# Mutating a nanobody against a ferric uptake regulator

The starting design is a 116-residue nanobody modelled against a mostly helical patch of the ferric uptake regulator, a Fur family transcriptional regulator from Halanaerobiaceae.

Starting nanobody: QVQLVESGGGLVQPRGSLRLSCAASGFTGPILVMSWYRQAPGKEREMVSTIVISNGRANYSDSVKGRFTISRDNAKNTVYLHMNSLKPEDTAVYYCNAETLDEEPWGQGTQVTVSS

Target: MNQSLNLEKKLKKLGIRVTSQRIKILELMAEQQRPLTAADIFARLKTDNPKLRLSTVYRNLNNFVAKNIVSKIELKLDKKESYFELLQGEHHHHLICLNCGQVVPLSCPLEDYESKISKETNYKIVEHRLKLYGLCPKCQ

A model of the two together, with the target as the first chain:
């Protein structure tokens, strides 16, 4: 409820017309707190809206990416399926299981280190990239 | 020709179990989601369960949670609905549905009857 009102305000601020379907997509992504494919979102939302089409989910997700509400993430080199997650303002990274593809969001482990390096070198650090790959407990 | 063929329906006693199958064939692109729906006489078709083919994530209507399980066998292009603790209210024609990028075909349905 309060989450839904925040999402409505966010969409209005960004000039996106508020619809029930758009709110439900963003609510689901916020609730799951992990990257999701369009098929994941579609299959879950179809339980409440049997007329929902996968193409509509893709269209909304691409619009959200264009408006910087959602990021589109390529988690595997094969690029067969795109993952999407909410941009929540906080910087984070991903840990990926090499066997099953499970993705775990990680808080940024480099924040203190970047501050230290910036002070030592007088560089203004503008970017870092981090992905971790391993085997989840199930795949060990 | 795109086809979805349901099987495994029948007559079963209350609290019994049944397994439905839906075999997919003739698709030129990937099937992304497969679903089970059901329709009782005089009622609208309702969603029962969905499964995301790439990762196996399943979703269920509230009426079947804890009693039904959807699963997949990607090697056979088949999904299953494992139905446990069956009730007379579960009596319906069960339909399989597939979602691709381009189309949403349906199967012909299979009758499940739970005796009262």
């Amino acid at each position: 409820m309060n989450q839904s009102l925040n999402l409505e305000k966010k969409l209005k601020k960004l000039g996106i017309r508020v619809t029930s379907q758009r709110i439900k997509i963003l609510e689901l992504m916020a609730e799951q707190q992990r990257p999701l494919t369009a098929a994941d979102i579609f299959a879950r939302l179809k339980t409440d809206n049997p007329k929902l089409r996968l193409s509509t989910v893709y269209r909304n997700l691409n619009n959200f990416v264009a408006k910087n509400i959602v990021s589109k993430i390529e988690l595997k080199l094969d690029k067969k399926e795109s993952y999407f997650e909410l941009l929540q303002g906080e910087h984070h990274h991903h840990l990926i299981c090499l066997n099953c593809g499970q993705v775990v969001p990680l808080s940024c482990p480099l924040e203190d280190y970047e501050s230290k390096i910036s002070k030592e070198t007088n560089y203004k650090i503008v970017e870092h990239r981090l992905k971790l790959y391993g085997l989840c407990p199930k795949c060990q | 020709q795109v086809q979805l063929v349901e099987s495994g329906g029948g007559l079963v006693q209350p609290r019994g179990s049944l397994r439905l199958s839906c075999a997919a064939s003739g698709f030129t692109g990937p099937i992304l989601v497969m679903s089970w729906y059901r329709q009782a006489p005089g009622k609208e078709r309702e969603m029962v369960s969905t499964i995301v083919i790439s990762n196996g994530r399943a979703n269920y209507s509230d009426s079947v949670k804890g009693r039904f399980t959807i699963s997949r066998d990607n090697a056979k292009n088949t999904v299953y609905l494992h139905m446990n603790s069956l009730k007379p209210e579960d009596t319906a024609v069960y339909y399989c549905n597939a979602e691709t990028l381009d189309e949403e075909p349906w199967g012909q349905g299979t009758q499940v009857t739970v005796s009262s």

All structures and outcomes here come from computational prediction and assessment of the interface, not from measurement. Numbering is sequential along each chain, without an antibody scheme.

In the nanobody's CDR1, Leu32 touches target Leu54, and Val33 rests on target Ala39, Phe42 and Ala43. In CDR2, Asn55 and Arg57 engage target Asp40. In CDR3, Glu99 and Glu104 form salt bridges with target Lys46, and Glu104 also pairs with target Arg53.

## Glu99→Asp

Glu99→Asp is predicted to be beneficial and becomes the baseline. The shorter CDR3 acid keeps its packing on target Phe42 and its salt bridge to Lys46, but loses Leu54. Binder Ser35 and Met47 now reach that lysine, while Glu104 lets go of it. Shortening the side chain may let its neighbours settle closer to the target.

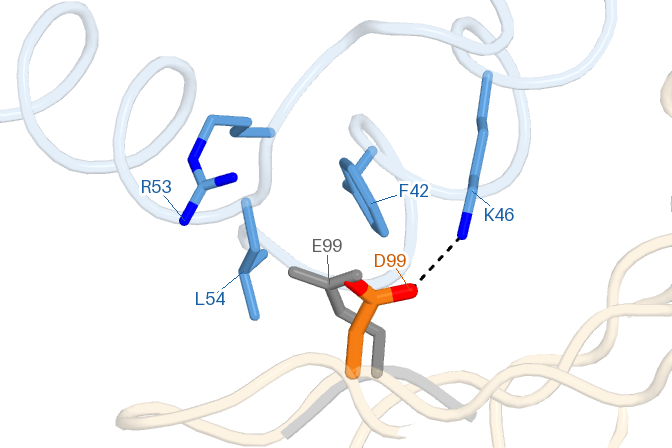
Glu99→Asp, with the old side chain gray, the new one orange, and target Phe42, Lys46, Arg53 and Leu54 blue. Here and below, any dashes link polar atoms that lie close in one sampled model; only those that persist from model to model count as bonds in the text.

## Thr50→Leu

Thr50→Leu is predicted to be deleterious and is dropped. In this CDR2 position, leucine still touches target Ala43 and Lys46 but lacks the hydroxyl that bonded to the Ala43 backbone. Binder Val33, Ser35 and Tyr37 also lose contacts, suggesting that leucine fits the space less well.

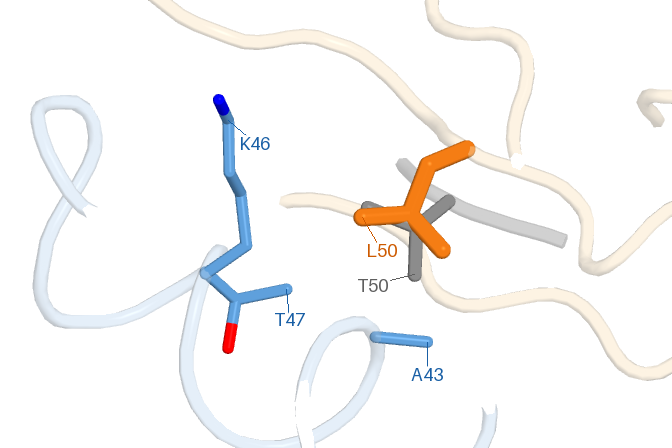
Thr50→Leu beside target Ala43, Lys46 and Thr47.

## Asp99→Trp

Asp99→Trp is predicted to be strongly harmful, so aspartate stays. The candidate cannot be placed reliably on the target. A bulky, neutral indole cannot replace the salt bridge to target Lys46, and probably lacks room beside Phe42.

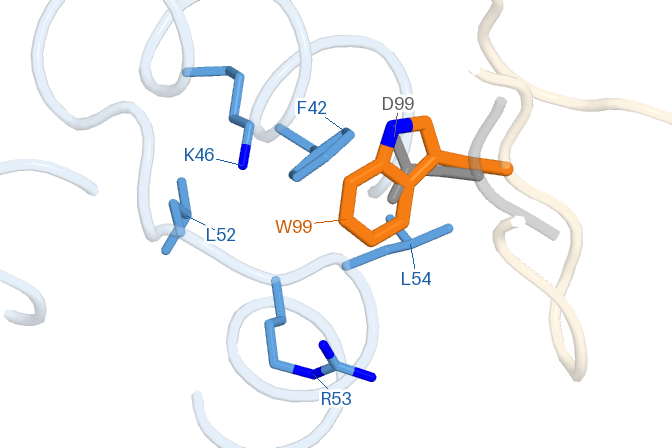
Asp99→Trp with target Phe42, Lys46 and Leu54.

## Asn55→Ala

Asn55→Ala is predicted to be severely deleterious and is discarded. Alanine removes the CDR2 amide that hydrogen-bonds to target Asp40. That bond may help anchor the loop, though the candidate gives no dependable complex to inspect.

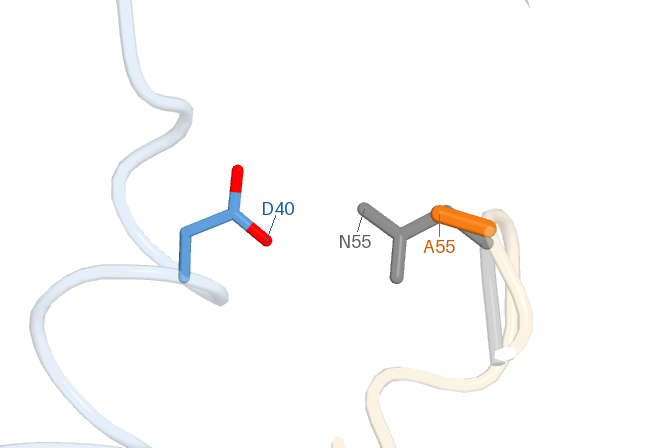
Asn55→Ala opposite target Asp40.

## Asn59→Leu

Asn59→Leu is predicted to be very harmful, leaving the baseline unchanged. The CDR2 asparagine lies against target Arg44 and Thr47; with leucine, the binding geometry becomes uncertain. These polar neighbours may suit an amide better than a branched hydrocarbon.

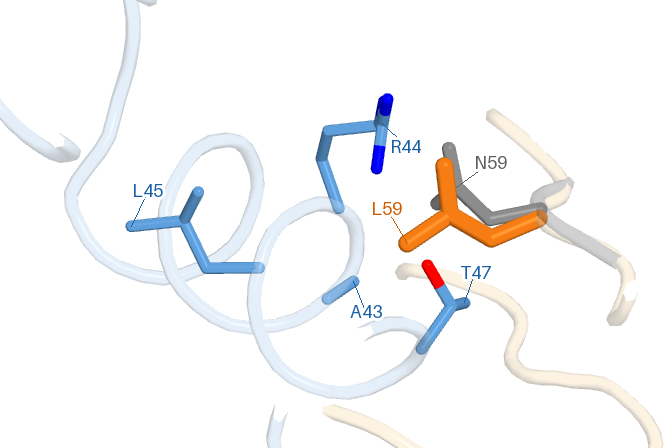
Asn59→Leu laid onto the baseline pose, near target Arg44 and Thr47.

## Thr50→Trp

The prediction for Thr50→Trp is strongly deleterious, and threonine remains. No trustworthy pose emerges. Threonine sits close enough to bond to the backbone of target Ala43, so a large ring system is probably a poor match for the site.

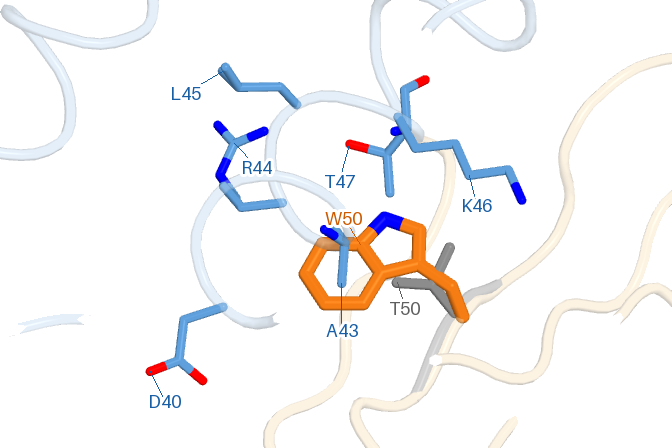
Thr50→Trp laid onto the baseline pose, among target Ala43, Arg44, Lys46 and Thr47.

## Ser54→Gly

Ser54→Gly is predicted to be harmful and is set aside. The CDR2 serine only grazes target Glu81, and glycine makes no lasting contact. Binder Met47 also loses its packing on target Lys46, as does binder Thr50 on target Ala43. Glycine's flexibility may loosen the loop.

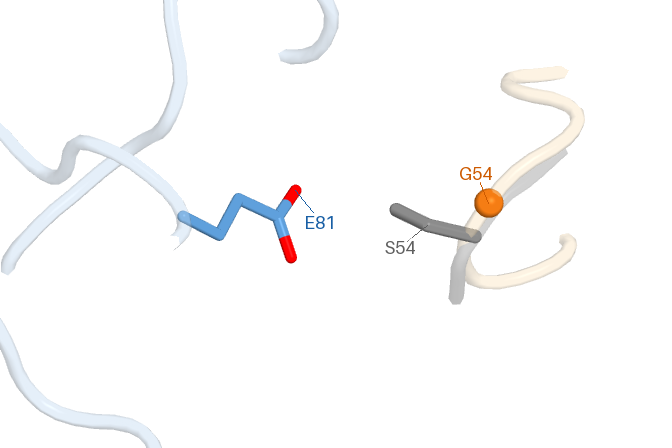
Ser54→Gly near target Glu81.

## Thr100→Val

Thr100→Val is predicted to be deleterious, so the baseline holds. Exchanging a hydroxyl for a methyl in CDR3 removes only a glancing touch on target Leu54. The contacts do not explain this result.

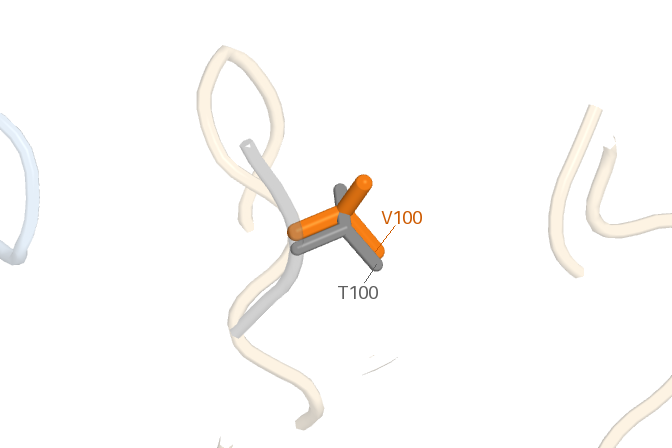
Thr100→Val, with no target residue near enough to draw.

## Val52→Phe

Val52→Phe is predicted to be highly harmful and is not kept. The CDR2 valine rests on target Ala39, whereas the candidate finds no convincing placement. The aromatic ring is plausibly too large to sit against this helix.

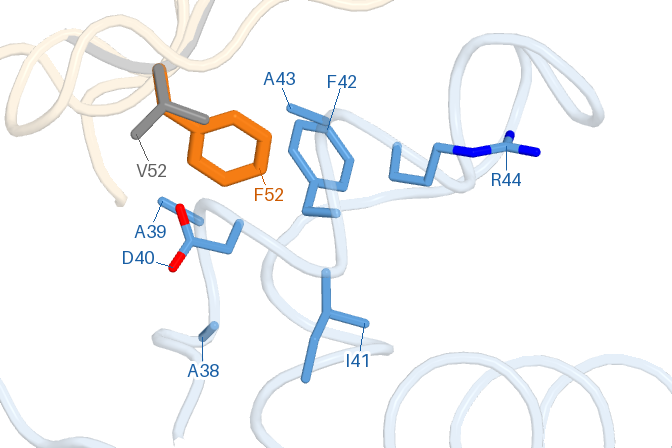
Val52→Phe laid onto the baseline pose, along target Ala38 to Arg44.

## Ser35→Asn

Ser35→Asn is predicted to be deleterious, and serine stays in CDR1. Its hydrogen bond to target Lys46 fades to a marginal contact. Binder Tyr37 also loses its packing on that lysine and its bond to the backbone of target Pro50. The longer amide seems unable to reproduce the hydroxyl's geometry.

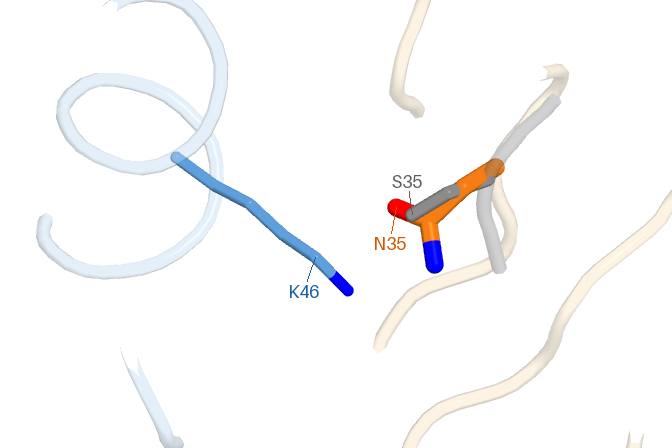
Ser35→Asn next to target Lys46.

## Glu104→Ser

Glu104→Ser is predicted to be helpful and joins Asp99 in the baseline. The CDR3 salt bridge to target Arg53 disappears, leaving serine in light contact with Arg53 and Lys46. Binder Tyr37, Met47 and Thr50 lose contacts too. These losses do not account for the gain, although an exposed salt bridge often barely repays the cost of shedding water.

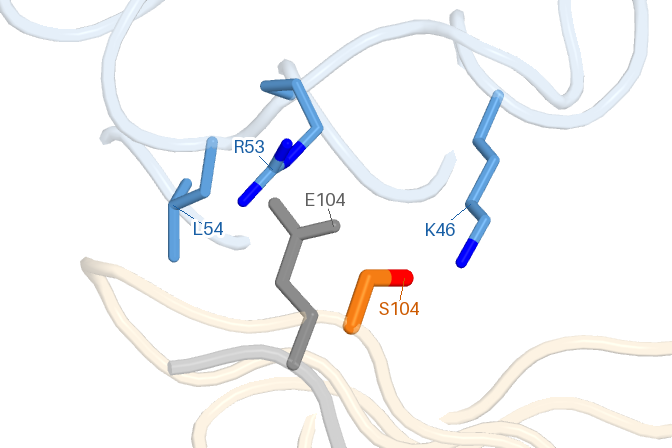
Glu104→Ser with target Lys46, Arg53 and Leu54.

## Leu101→Tyr

Leu101→Tyr is predicted to be neutral and is not carried forward. Both CDR3 side chains lie against target Ser55 and Tyr58. The candidate adds a hydrogen bond between its backbone and that of target Ser55, with no evident benefit.

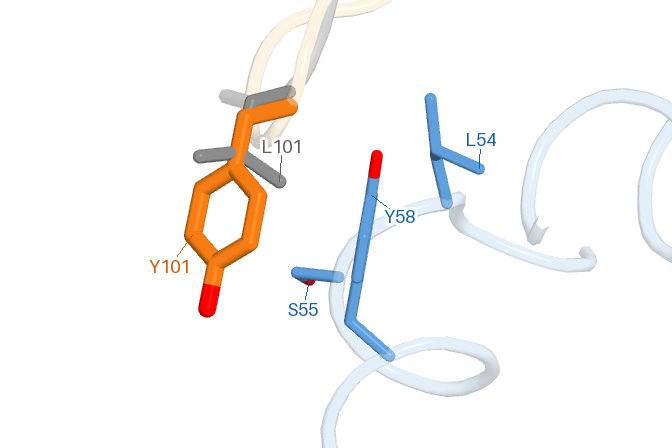
Leu101→Tyr beside target Leu54, Ser55 and Tyr58.

## Asn97→Ser

Asn97→Ser is predicted to be harmless but brings no gain, so asparagine remains. The shorter CDR3 side chain gives up its hydrogen bond to target Lys46. Binder Tyr37 forms one instead, which may compensate, while slipping off target Pro50.

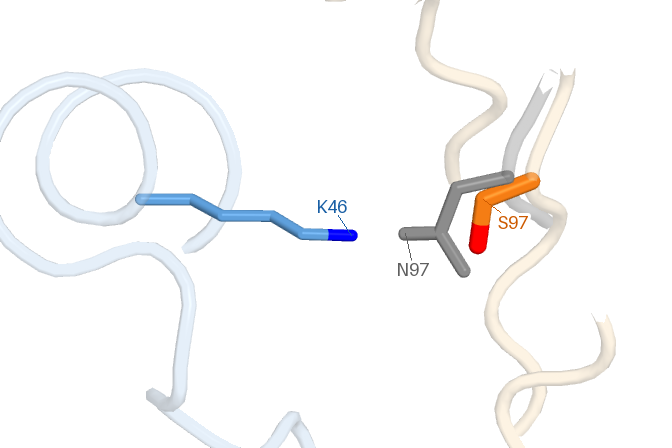
Asn97→Ser near target Lys46.

## Thr50→Gly

Thr50→Gly is predicted to be harmful and is dropped. In this baseline threonine only brushes target Ala43, and glycine loses even that. Binder Asn59 leaves target Arg44, though binder Leu101 gains a backbone bond to target Ser55. Taken with leucine and tryptophan, this suggests that the position suits a small, polar side chain.

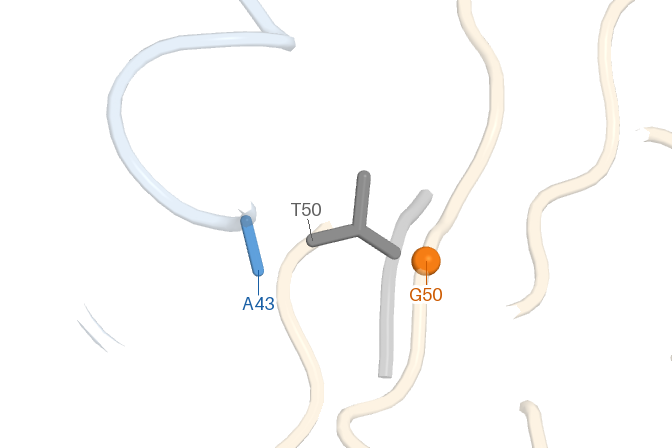
Thr50→Gly opposite target Ala43.

## Leu32→Glu

Leu32→Glu is predicted to be beneficial and enters the baseline. The CDR1 glutamate preserves the contact with target Leu54 and adds packing and a hydrogen bond with Tyr58. Its methylene groups appear to stand in for leucine while its carboxylate finds a polar partner.

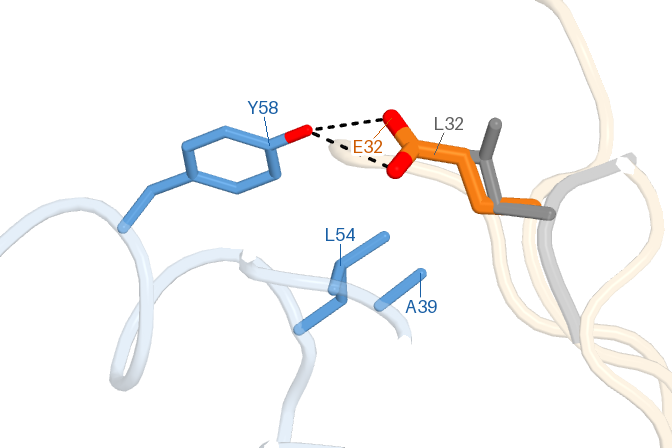
Leu32→Glu among target Ala39, Leu54 and Tyr58.

## Glu32→Trp

Glu32→Trp is predicted to be deleterious, so glutamate is retained. Tryptophan still meets target Leu54 but loses both the packing and the hydrogen bond with Tyr58. This supports the inference that glutamate's advantage lies in reaching the tyrosine.

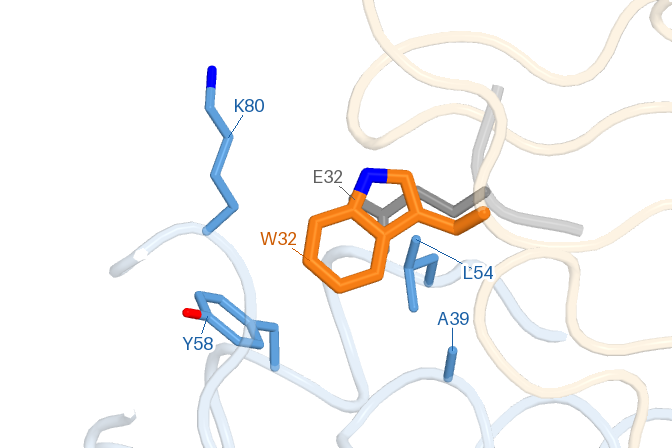
Glu32→Trp with target Ala39, Leu54, Tyr58 and Lys80.

## Leu32→Glu + Glu99→Asp + Glu104→Ser

The best design carries these three mutations, which together are predicted to be strongly beneficial relative to the start. Its interface is modelled with moderate confidence, and whether it really binds is unknown.

Final nanobody: QVQLVESGGGLVQPRGSLRLSCAASGFTGPIEVMSWYRQAPGKEREMVSTIVISNGRANYSDSVKGRFTISRDNAKNTVYLHMNSLKPEDTAVYYCNADTLDESPWGQGTQVTVSS

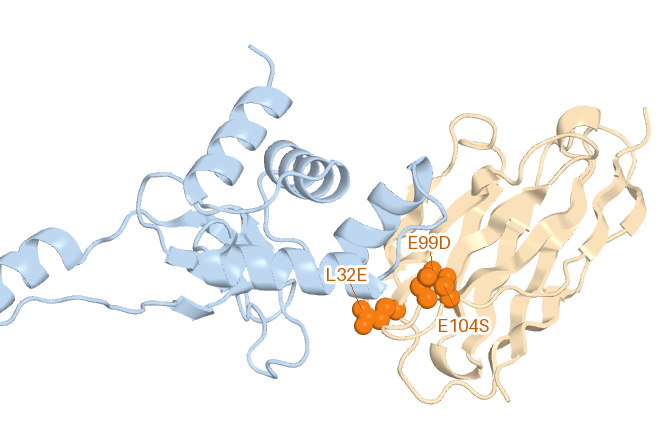
The final complex, with the target pale blue, the nanobody pale orange, and its mutated Glu32, Asp99 and Ser104 side chains as orange spheres.

## What this target wants from a binder

The predictions favor a short acid at binder position 99, paired with target Lys46 and supported by the binder's Ser35, Tyr37 and Asn97. At binder position 32 they favor glutamate, which covers target Leu54 while bonding to Tyr58. At binder position 104, serine is preferred to glutamate despite the lost salt bridge. The binder tolerates serine at 97 and tyrosine at 101.

Along the target helix from Ala39 to Thr47, the predictions favor compact CDR2 side chains: a small polar Thr50, a small hydrophobic Val52, and the amides of Asn55 and Asn59, facing target Asp40 and Arg44 respectively.

They disfavor large aromatics at binder positions 32, 50, 52 and 99, leucine at 50 or 59, and asparagine at 35. They also disfavor stripping the polar groups from binder Thr50, Ser54, Asn55 or Thr100, even where direct contact with the target looks slight.